# Fitting a nanobody to an E. coli alpha/beta hydrolase

The surface this nanobody covers on its target, an alpha/beta hydrolase from Escherichia coli, is mostly helical, with some adjoining loops. It mixes aromatic and aliphatic side chains with polar and charged ones.

Target sequence: YIRRSVYAYDKWHLQRHRIGVLGFSAGGHIASTFVNQICDFKRSSDSKEQEIFAIPDFVGLIYPVISMKDDVTHPGSRKQLLGDNSTSENIIQYSADLNVTSCFPPVFLLHCCDDDLVSIENSLLMYRGLIEKGVSAEMHLYEKGGHGFSIQWATDLSVGGWIKLFMDWMYSHGFK

Starting nanobody: EVQLVESGGGLVQAGGSLRLSCVASGITLGFNAMAWYRQPPGNERDWVATILGGLTAYADSVKGRFTVSRDNAKNTLYLQMNSLEPEDTATYYCWDYRFKIWGQGTLVTVSS

The predicted pose of the binder on its target:
């Protein structure tokens, strides 16, 4: 915070104290990979450079794409990211669960078991990766809700209450 | 085996433009953090710009004049330099934060 306060004084004084990222579907892969890349950048950069990018204070991952592995990935997302160049190294490098470090901020995860577009294994793998690195994570799994339900599509199902759970989780971490 | 090769440097008049290229071989750039640095004659290397996924950041001295970009199909990092000033004269290097490798550099000379 000290170097960020020096370089971003006007920005931080004009904003709330907490900034989070919420990623849905393929946006979940973007969000989690973004955090992994910032964490890797901070570990490998000089002290002057460590303030170039800020880590979000929290991450919400909602029915997220996470893994690039054959039996788990969303094929369209992998093709767009890696093309036909799906080497073992690229699959590992771009599977967000495999690149988590203790630098990762607290995470809220949500997924439905009947999601036939993005397998629930993506959230299970991410949760495992987070816990193994000692990252604070909360995961909510629901029997029904499918994919892409957002706040409007799932109002009558048990998953329909997820926004309140997310807000309660944020309050429990002092975010807001 | 992993190499970064810069090109596109040269002599240019003040106010002119150049586009530098950094071609990677032995790695796929993808979303890895990459940067441009420059070394003015007789000085240390200074940070110019960094690209991380879709995010870009610039040193104050080049903000608004330089643009860093990446073309994954060509495995190439670019630096578009506009409104060049004599103070931009330096050898420009690309840097990969993951593999911690430098290119050989390309000289940019901006004459007044």
């Amino acid at each position: 915070y000290i170097r960020r306060s020096v370089y971003a004084y006007d920005k931080w004084h004009l904003q709330r104290h907490r900034i989070g990222v919420l990623g849905f579907s393929a946006g979940g892969h973007i969000a989690s990979t973004f955090v992994n890349q910032i964490c890797d950048f901070k570990r490998s950069s000089d002290s002057k450079e460590q303030e170039i990018f800020a880590i979000p204070d929290f991450v919400g991952l909602i029915y997220p794409v996470i893994s690039m592995k054959d039996d788990v990935t969303h094929p369209g997302s992998r093709k767009q990211l890696l093309g036909d160049n799906s080497t073992s190294e690229n699959i590992i490098q771009y599977s967000a669960d495999l690149n988590v470090t203790s630098c990762f901020p607290p995470v809220f995860l949500l997924h439905c078991c009947d999601d036939d577009l993005v397998s629930i294994e993506n959230s299970l793998l991410m949760y495992r990766g987070l816990i193994e690195k000692g990252v604070s994570a909360e995961m909510h799994l629901y029997e029904k809700g499918g994919h892409g339900f957002s706040i409007q599509w799932a109002t009558d199902l048990s998953v329909g209450g997820w926004i309140k759970l997310f807000m309660d989780w944020m309050y429990s971490h002092g975010f807001k | 085996e992993v190499q970064l090769v810069e090109s596109g440097g040269g002599l240019v008049q003040a106010g002119g433009s150049l586009r530098l290229s950094c071609v990677a071989s032995g790695i796929t750039l993808g979303f890895n953090a990459m940067a441009w640095y420059r070394q003015p004659p007789g000085n240390e290397r200074d940070w110019v710009a960094t690209i991380l996924g879709g995010l870009t950041a610039y040193a104050d001295s080049v903000k608004g004049r330089f643009t860093v970009s990446r073309d994954n199909a060509k495995n190439t990092l670019y630096l578009q330099m506009n409104s060049l000033e004599p103070e931009d004269t330096a050898t420009y290097y690309c840097w990969d934060y993951r593999f911690k490798i430098w290119g050989q550099g390309t000289l940019v000379t901006v004459s007044s």

Every structure and outcome here comes from computation, and no affinity has been measured. Residues are numbered sequentially along each chain, without an antibody numbering scheme.

In the starting model, the binder's CDR1 lies by the target's Leu81, Gln93 and Tyr94, and CDR2 covers Phe34, Gln37, Ile38 and Phe53. CDR3 reaches Phe41, Ser45, Glu49 and Gln93. Each variant is built on the incumbent, the best design so far, and compared with it.

## A57L

What happens when the binder's Ala57, in CDR2, becomes leucine?

The predicted effect is negative. Ala57 rests against the target's Phe53, whereas the leucine variant cannot be placed on the target with confidence. A methyl group may already fill the room beside that ring. The starting design remains the incumbent.

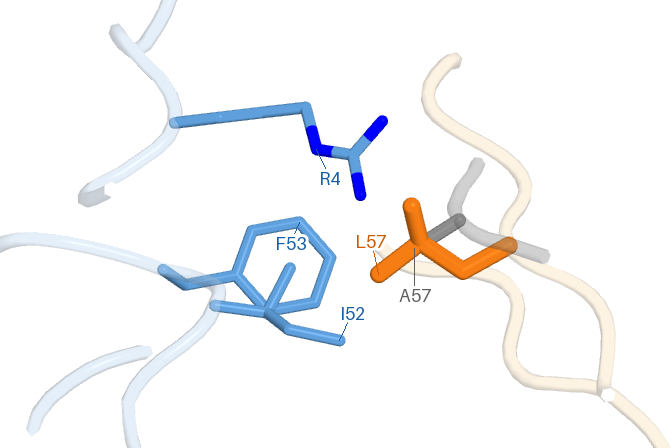
A57L beside the target's Ile52 and Phe53, with the old side chain in gray, the new one in orange and target residues in blue. The close-ups each come from a single predicted structure, whose polar contacts are dashed; the discussion ignores those that don't recur across predictions.

## F31L/L55F/Y97F

How does the binder fare with F31L in CDR1, L55F in CDR2 and Y97F in CDR3?

Together they have a negative predicted effect and are set aside. In the incumbent, Phe31 lies against the target's Leu81 and Tyr94, Leu55 against Phe34 and Phe53, and Tyr97 against Phe41, Ser45 and Glu49. The variant yields no reliable pose. Losing the ring at 31, adding one at 55 or removing the hydroxyl at 97 could each be responsible.

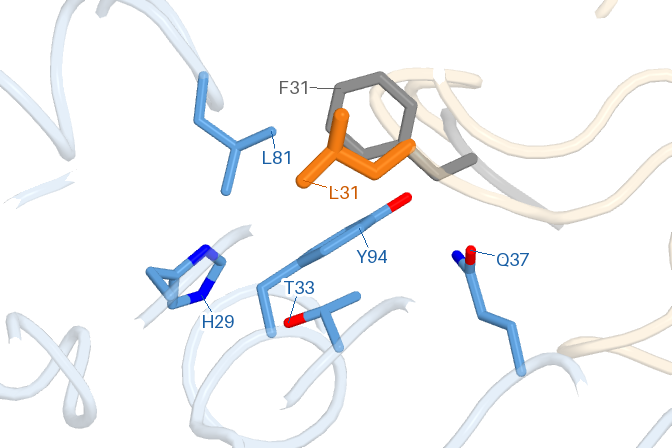
F31L with the target's His29, Thr33, Gln37, Leu81 and Tyr94.

## L29N/L52F

What about pairing L29N in CDR1 with L52F in CDR2?

The pair is negative in its predicted effect, so the incumbent stays. The binder's Leu29 only grazes the target's Tyr94, while Leu52 nestles among Gln37, Ile38 and Phe53. After the mutations, the binder's placement is uncertain. A phenyl ring might crowd the space at 52, but the polar replacement at 29 could also matter.

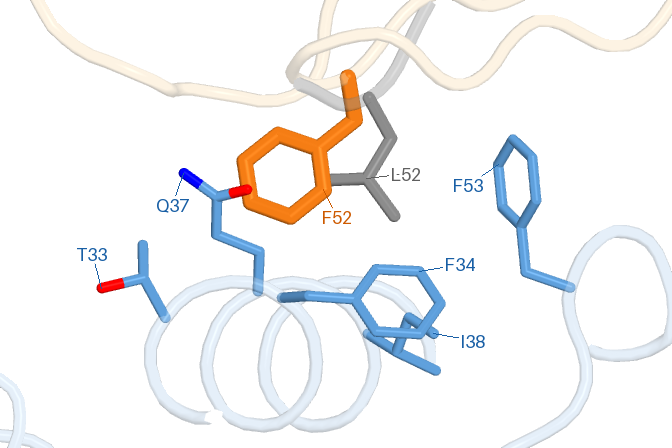
L52F, with the variant laid onto the earlier design's pose, near the target's Phe34, Gln37, Ile38 and Phe53.

## L52I

What does isoleucine do in place of the binder's Leu52?

Its predicted effect is positive, and L52I is carried forward. Leucine touches the target's Gln37, Ile38 and Phe53. Isoleucine keeps the last two and trades Gln37 for Phe34 and Phe41. The side chains are the same size, so branching nearer the backbone probably suits this hydrophobic patch better. CDR1 also gains hydrogen bonds, from Thr28 to the target's Asn90 and from the backbones of Thr28 and Leu29 to Tyr94.

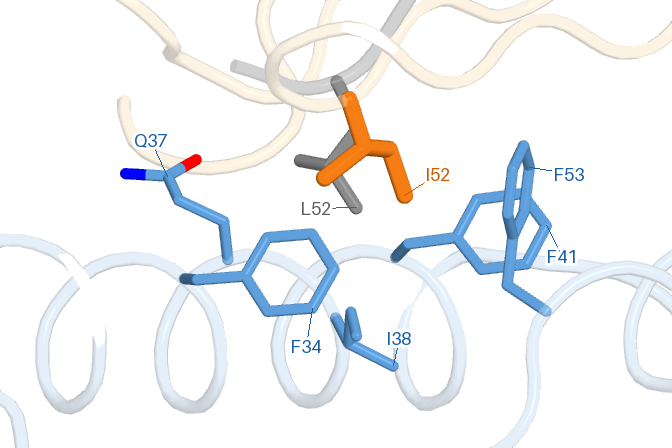
L52I among the target's Phe34, Gln37, Ile38, Phe41 and Phe53.

## G26K/I27V

What follows from G26K and I27V at the start of CDR1?

The predicted effect is essentially neutral, and neither is kept. The binder's Gly26 and Ile27 only skim the target, the former at Asn90 and the latter at Asn90 and Gln93. Lysine and valine do much the same, with lysine also brushing Thr87, as expected at the rim of an interface. A new hydrogen bond from the binder's Tyr97 to the target's Glu49 brings no net gain.

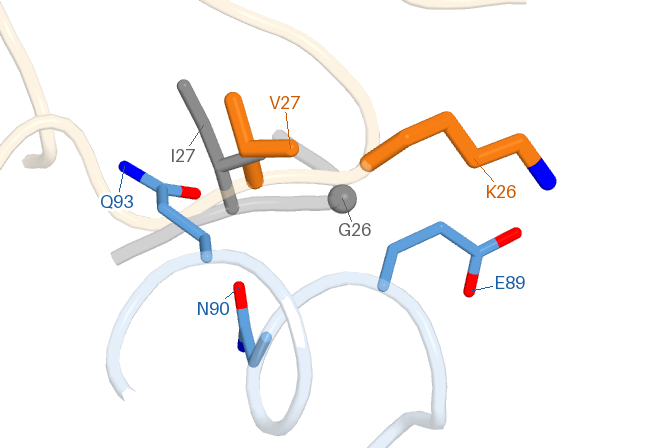
G26K/I27V near the target's Glu89, Asn90 and Gln93.

## R98P

What if the binder's Arg98, in CDR3, becomes proline?

A strongly negative effect is predicted. In the incumbent, Arg98 lies along the target's Gln93 and Asn99, hydrogen-bonding to Asn99 and to the backbone of Gln93. With proline, no dependable complex emerges. Proline lacks arginine's reach and hydrogen-bond donors, and it may also distort the loop. Arginine stays.

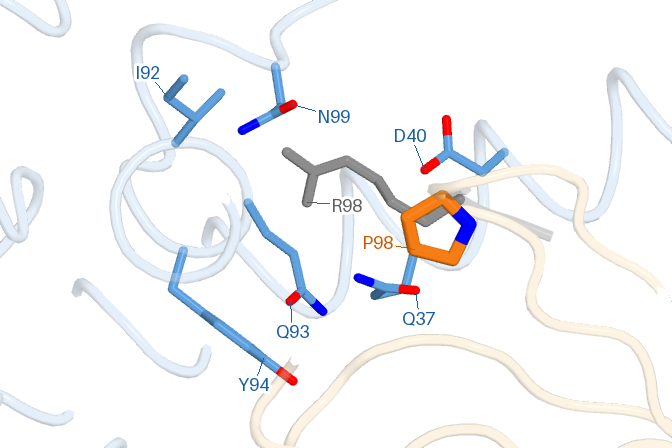
R98P, with the variant laid onto the earlier design's pose, near the target's Asp40, Gln93, Tyr94 and Asn99.

## A33H/Y97A

How do A33H in CDR1 and Y97A in CDR3 work together?

Their predicted effect is strongly negative, and both are dropped. The binder's Ala33 touches the target's Gln37 and hydrogen-bonds to it through its backbone, while Tyr97 covers Phe41 and Ser44. The variant has no well-defined position on the target. Histidine may crowd Gln37 and alanine may leave Phe41 exposed, but the two effects cannot be separated.

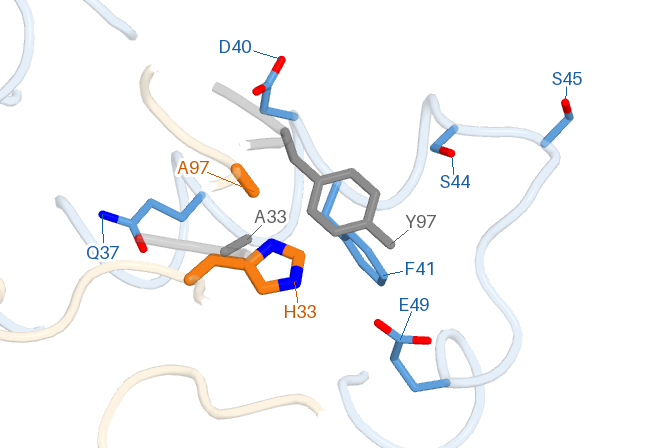
A33H/Y97A with the target's Gln37, Phe41, Ser44 and Glu49.

## T28L

What comes of replacing the binder's Thr28, in CDR1, with leucine?

Here the predicted effect is large and positive, and the variant becomes the incumbent. Thr28 touches the target's Leu82 and hydrogen-bonds to Asn90, with backbone bonds to Asn90 and Tyr94. Leu28 instead lies against Asn90 and Tyr94, and its backbone bonds to Gln93 and Tyr94. Covering the tyrosine with a larger nonpolar group plausibly outweighs the lost hydroxyl.

Other hydrogen bonds rearrange too. The backbones of the binder's Phe31 and Gly53 gain bonds to the target's Gln37, while Ala33 loses its own, and Leu29 and Asn32 lose theirs to Tyr94.

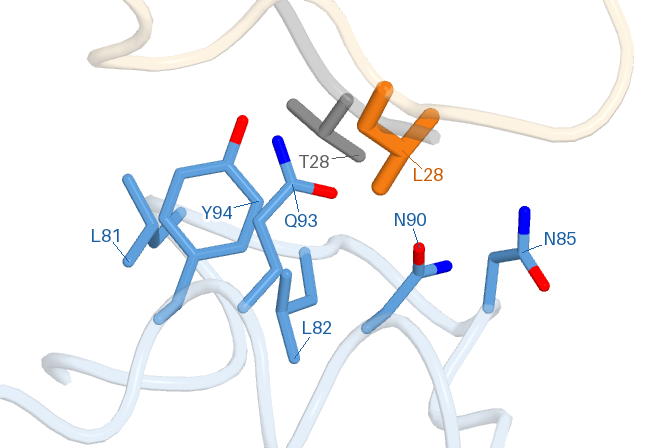
T28L near the target's Leu82, Asn90, Gln93 and Tyr94.

## L29N/R98Q

What is the result of combining L29N in CDR1 with R98Q in CDR3?

The prediction is a large negative effect, leaving the incumbent in place. The binder's Leu29 now has no consistent contact with the target, while Arg98 lies against Asp40 and hydrogen-bonds to Asn99. The variant's pose is unreliable. Glutamine can donate hydrogen bonds but is shorter and uncharged, a possible drawback beside an aspartate. L29N might also alter the shape of CDR1.

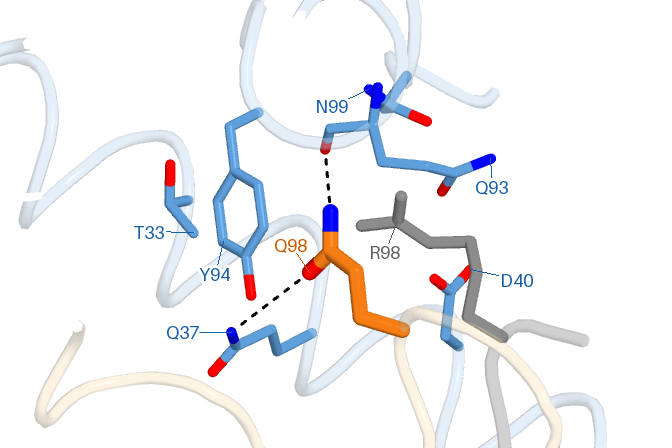
R98Q near the target's Asp40, Gln93 and Asn99.

## F31R/A33T/T50S

What do F31R and A33T in CDR1 do alongside T50S in CDR2?

The set has a strongly negative predicted effect and is discarded. The binder's Phe31 sits among the target's Thr33, Leu81 and Tyr94, Ala33 meets Gln37, and Thr50 touches Phe41 and Phe53. The model cannot settle on a pose for the variant. It puts a charge into a largely nonpolar site, adds bulk beside Gln37 and removes a methyl next to aromatic rings, and any of these could be costly.

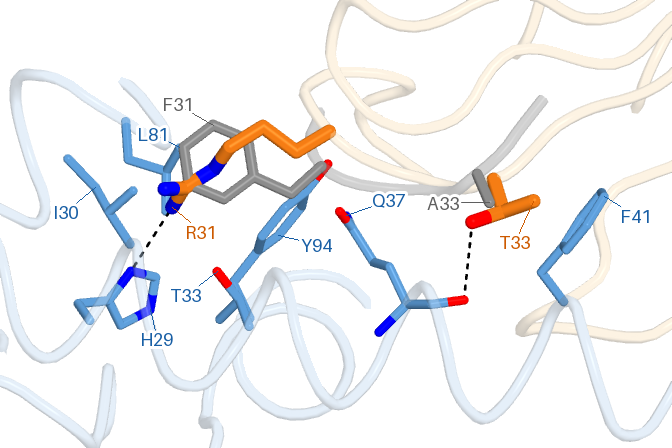
F31R/A33T with the target's Thr33, Gln37, Leu81 and Tyr94.

## L55T/T56S/R98T

Where do L55T and T56S in CDR2, with R98T in CDR3, lead?

They lead to a large negative predicted effect, and none is kept. The binder's Thr55 retains leucine's contact with the target's Phe53 but loses Phe34. Position 56 stays peripheral. Thr98 hydrogen-bonds to Gln37, giving up arginine's contacts with Asp40 and Asn99.

The binder's Phe31 also loses the target's Leu81 and Tyr94, along with its backbone bond to Gln37. New bonds to Gln37 from the binder's Asn32 and Ala33 apparently cannot offset these losses.

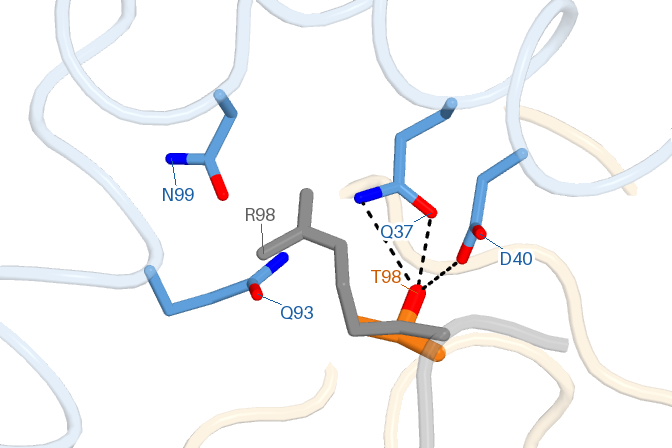
R98T with the target's Gln37, Asp40, Gln93 and Asn99.

## R98L

How does leucine alone do in place of the binder's Arg98?

The predicted effect is strongly negative, so arginine is retained. Where Arg98 meets the target's Asp40 and Asn99, leucine can offer neither charge nor side-chain hydrogen bonds, and no trustworthy pose results. Since leucine lacks proline's backbone constraints, this suggests that the arginine side chain itself matters.

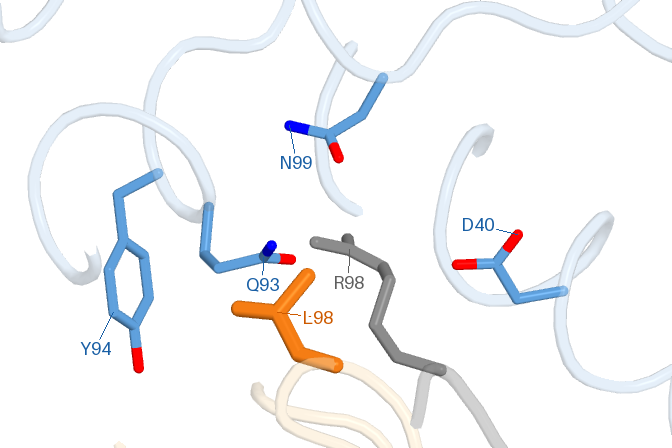
R98L near the target's Asp40, Gln93, Tyr94 and Asn99.

## G30Y/K100E

What changes with G30Y in CDR1 and K100E in CDR3?

A positive effect is predicted, and both mutations join the incumbent. The binder's Lys100 has no steady partner, but Glu100 forms a salt bridge with the target's Arg43 and a hydrogen bond to Ser44. Position 30 stays marginal, with glycine grazing Tyr94 and tyrosine grazing Ile30 and Gln37. The charge reversal is the likelier contributor, though it is not tested alone.

Elsewhere, the binder's Tyr97 gains a backbone bond to the target's Arg43, and Asn32 and Ala33 recover their bonds to Tyr94 and Gln37. Leu28 loses its contact with Asn90 and its bond to Gln93, and Phe31 loses its bond to Gln37.

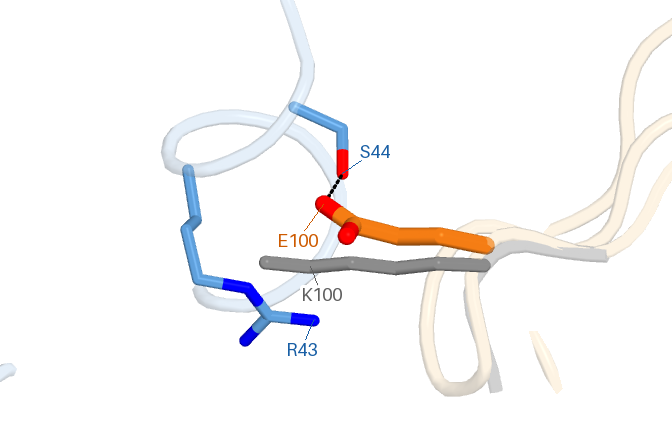
K100E with the target's Arg43 and Ser44.

## G53S

What happens when the binder's Gly53, in CDR2, becomes serine?

The predicted effect is about neutral, and glycine stays. Serine preserves the backbone hydrogen bond to the target's Gln37, adds a side-chain bond to it and touches Phe34. These extra contacts do not explain the unchanged outcome.

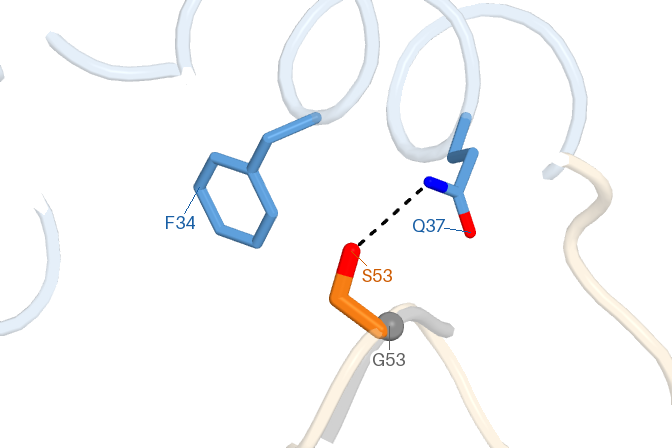
G53S beside the target's Phe34 and Gln37.

## Y30M/N32H/L55Y

How do Y30M and N32H in CDR1 combine with L55Y in CDR2?

The predicted effect comes out positive, making this variant the incumbent. The binder's His32 keeps asparagine's hydrogen bond to the target's Tyr94 and also rests against that residue. Met30, like tyrosine before it, makes only glancing contacts, now with Gln37 and Leu81. Tyr55 keeps Phe34 but gives up Phe53, and the binder's Ala33 loses its backbone bond to Gln37. The added contact with Tyr94 is a plausible source of the gain, but no mutation here is isolated.

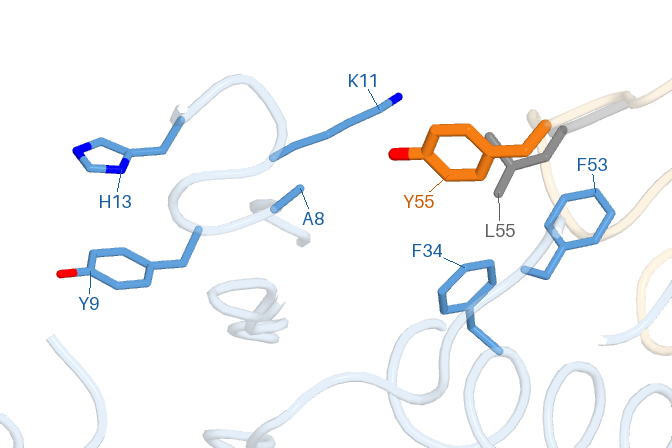
L55Y with the target's Phe34 and Phe53 among the surrounding residues.

## The resulting nanobody

The best design overall carries T28L/G30M/N32H/L52I/L55Y/K100E. Its modelled interface is confident, and the predicted effect relative to the start is strongly positive.

Final sequence: EVQLVESGGGLVQAGGSLRLSCVASGILLMFHAMAWYRQPPGNERDWVATIIGGYTAYADSVKGRFTVSRDNAKNTLYLQMNSLEPEDTATYYCWDYRFEIWGQGTLVTVSS

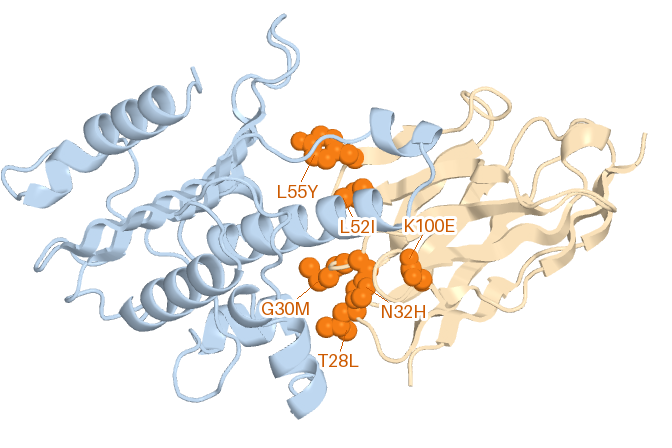
The whole final complex, with the target in pale blue, the binder in pale orange and side chains that differ from the start as orange spheres.

## What this target wants

Around the target's Leu81, Leu82 and Tyr94, the predictions favor nonpolar and aromatic cover: leucine at binder position 28, phenylalanine at 31, and a hydrogen-bonding residue such as histidine at 32.

On the patch formed by the target's Phe34, Ile38, Phe41 and Phe53, they favor isoleucine at binder position 52 and a small alanine at 57, with Thr50 and Tyr55 alongside. The binder's framework adds Trp47 against the target's Ile52 and a hydrogen bond from Tyr37 to Glu49.

In CDR3, the favored arrangement has Tyr97 over the target's Phe41, Arg98 by Asp40 and Asn99, and Glu100 paired with Arg43.

The predictions argue most clearly against replacing the binder's Arg98 or putting leucine at 57. Variants that change Leu29, Phe31, Ala33 or Tyr97 also fare worse, though always in combination with other mutations. Binder positions 26, 27, 30 and 53 appear more tolerant, and an extra hydrogen bond does not by itself ensure better predicted binding.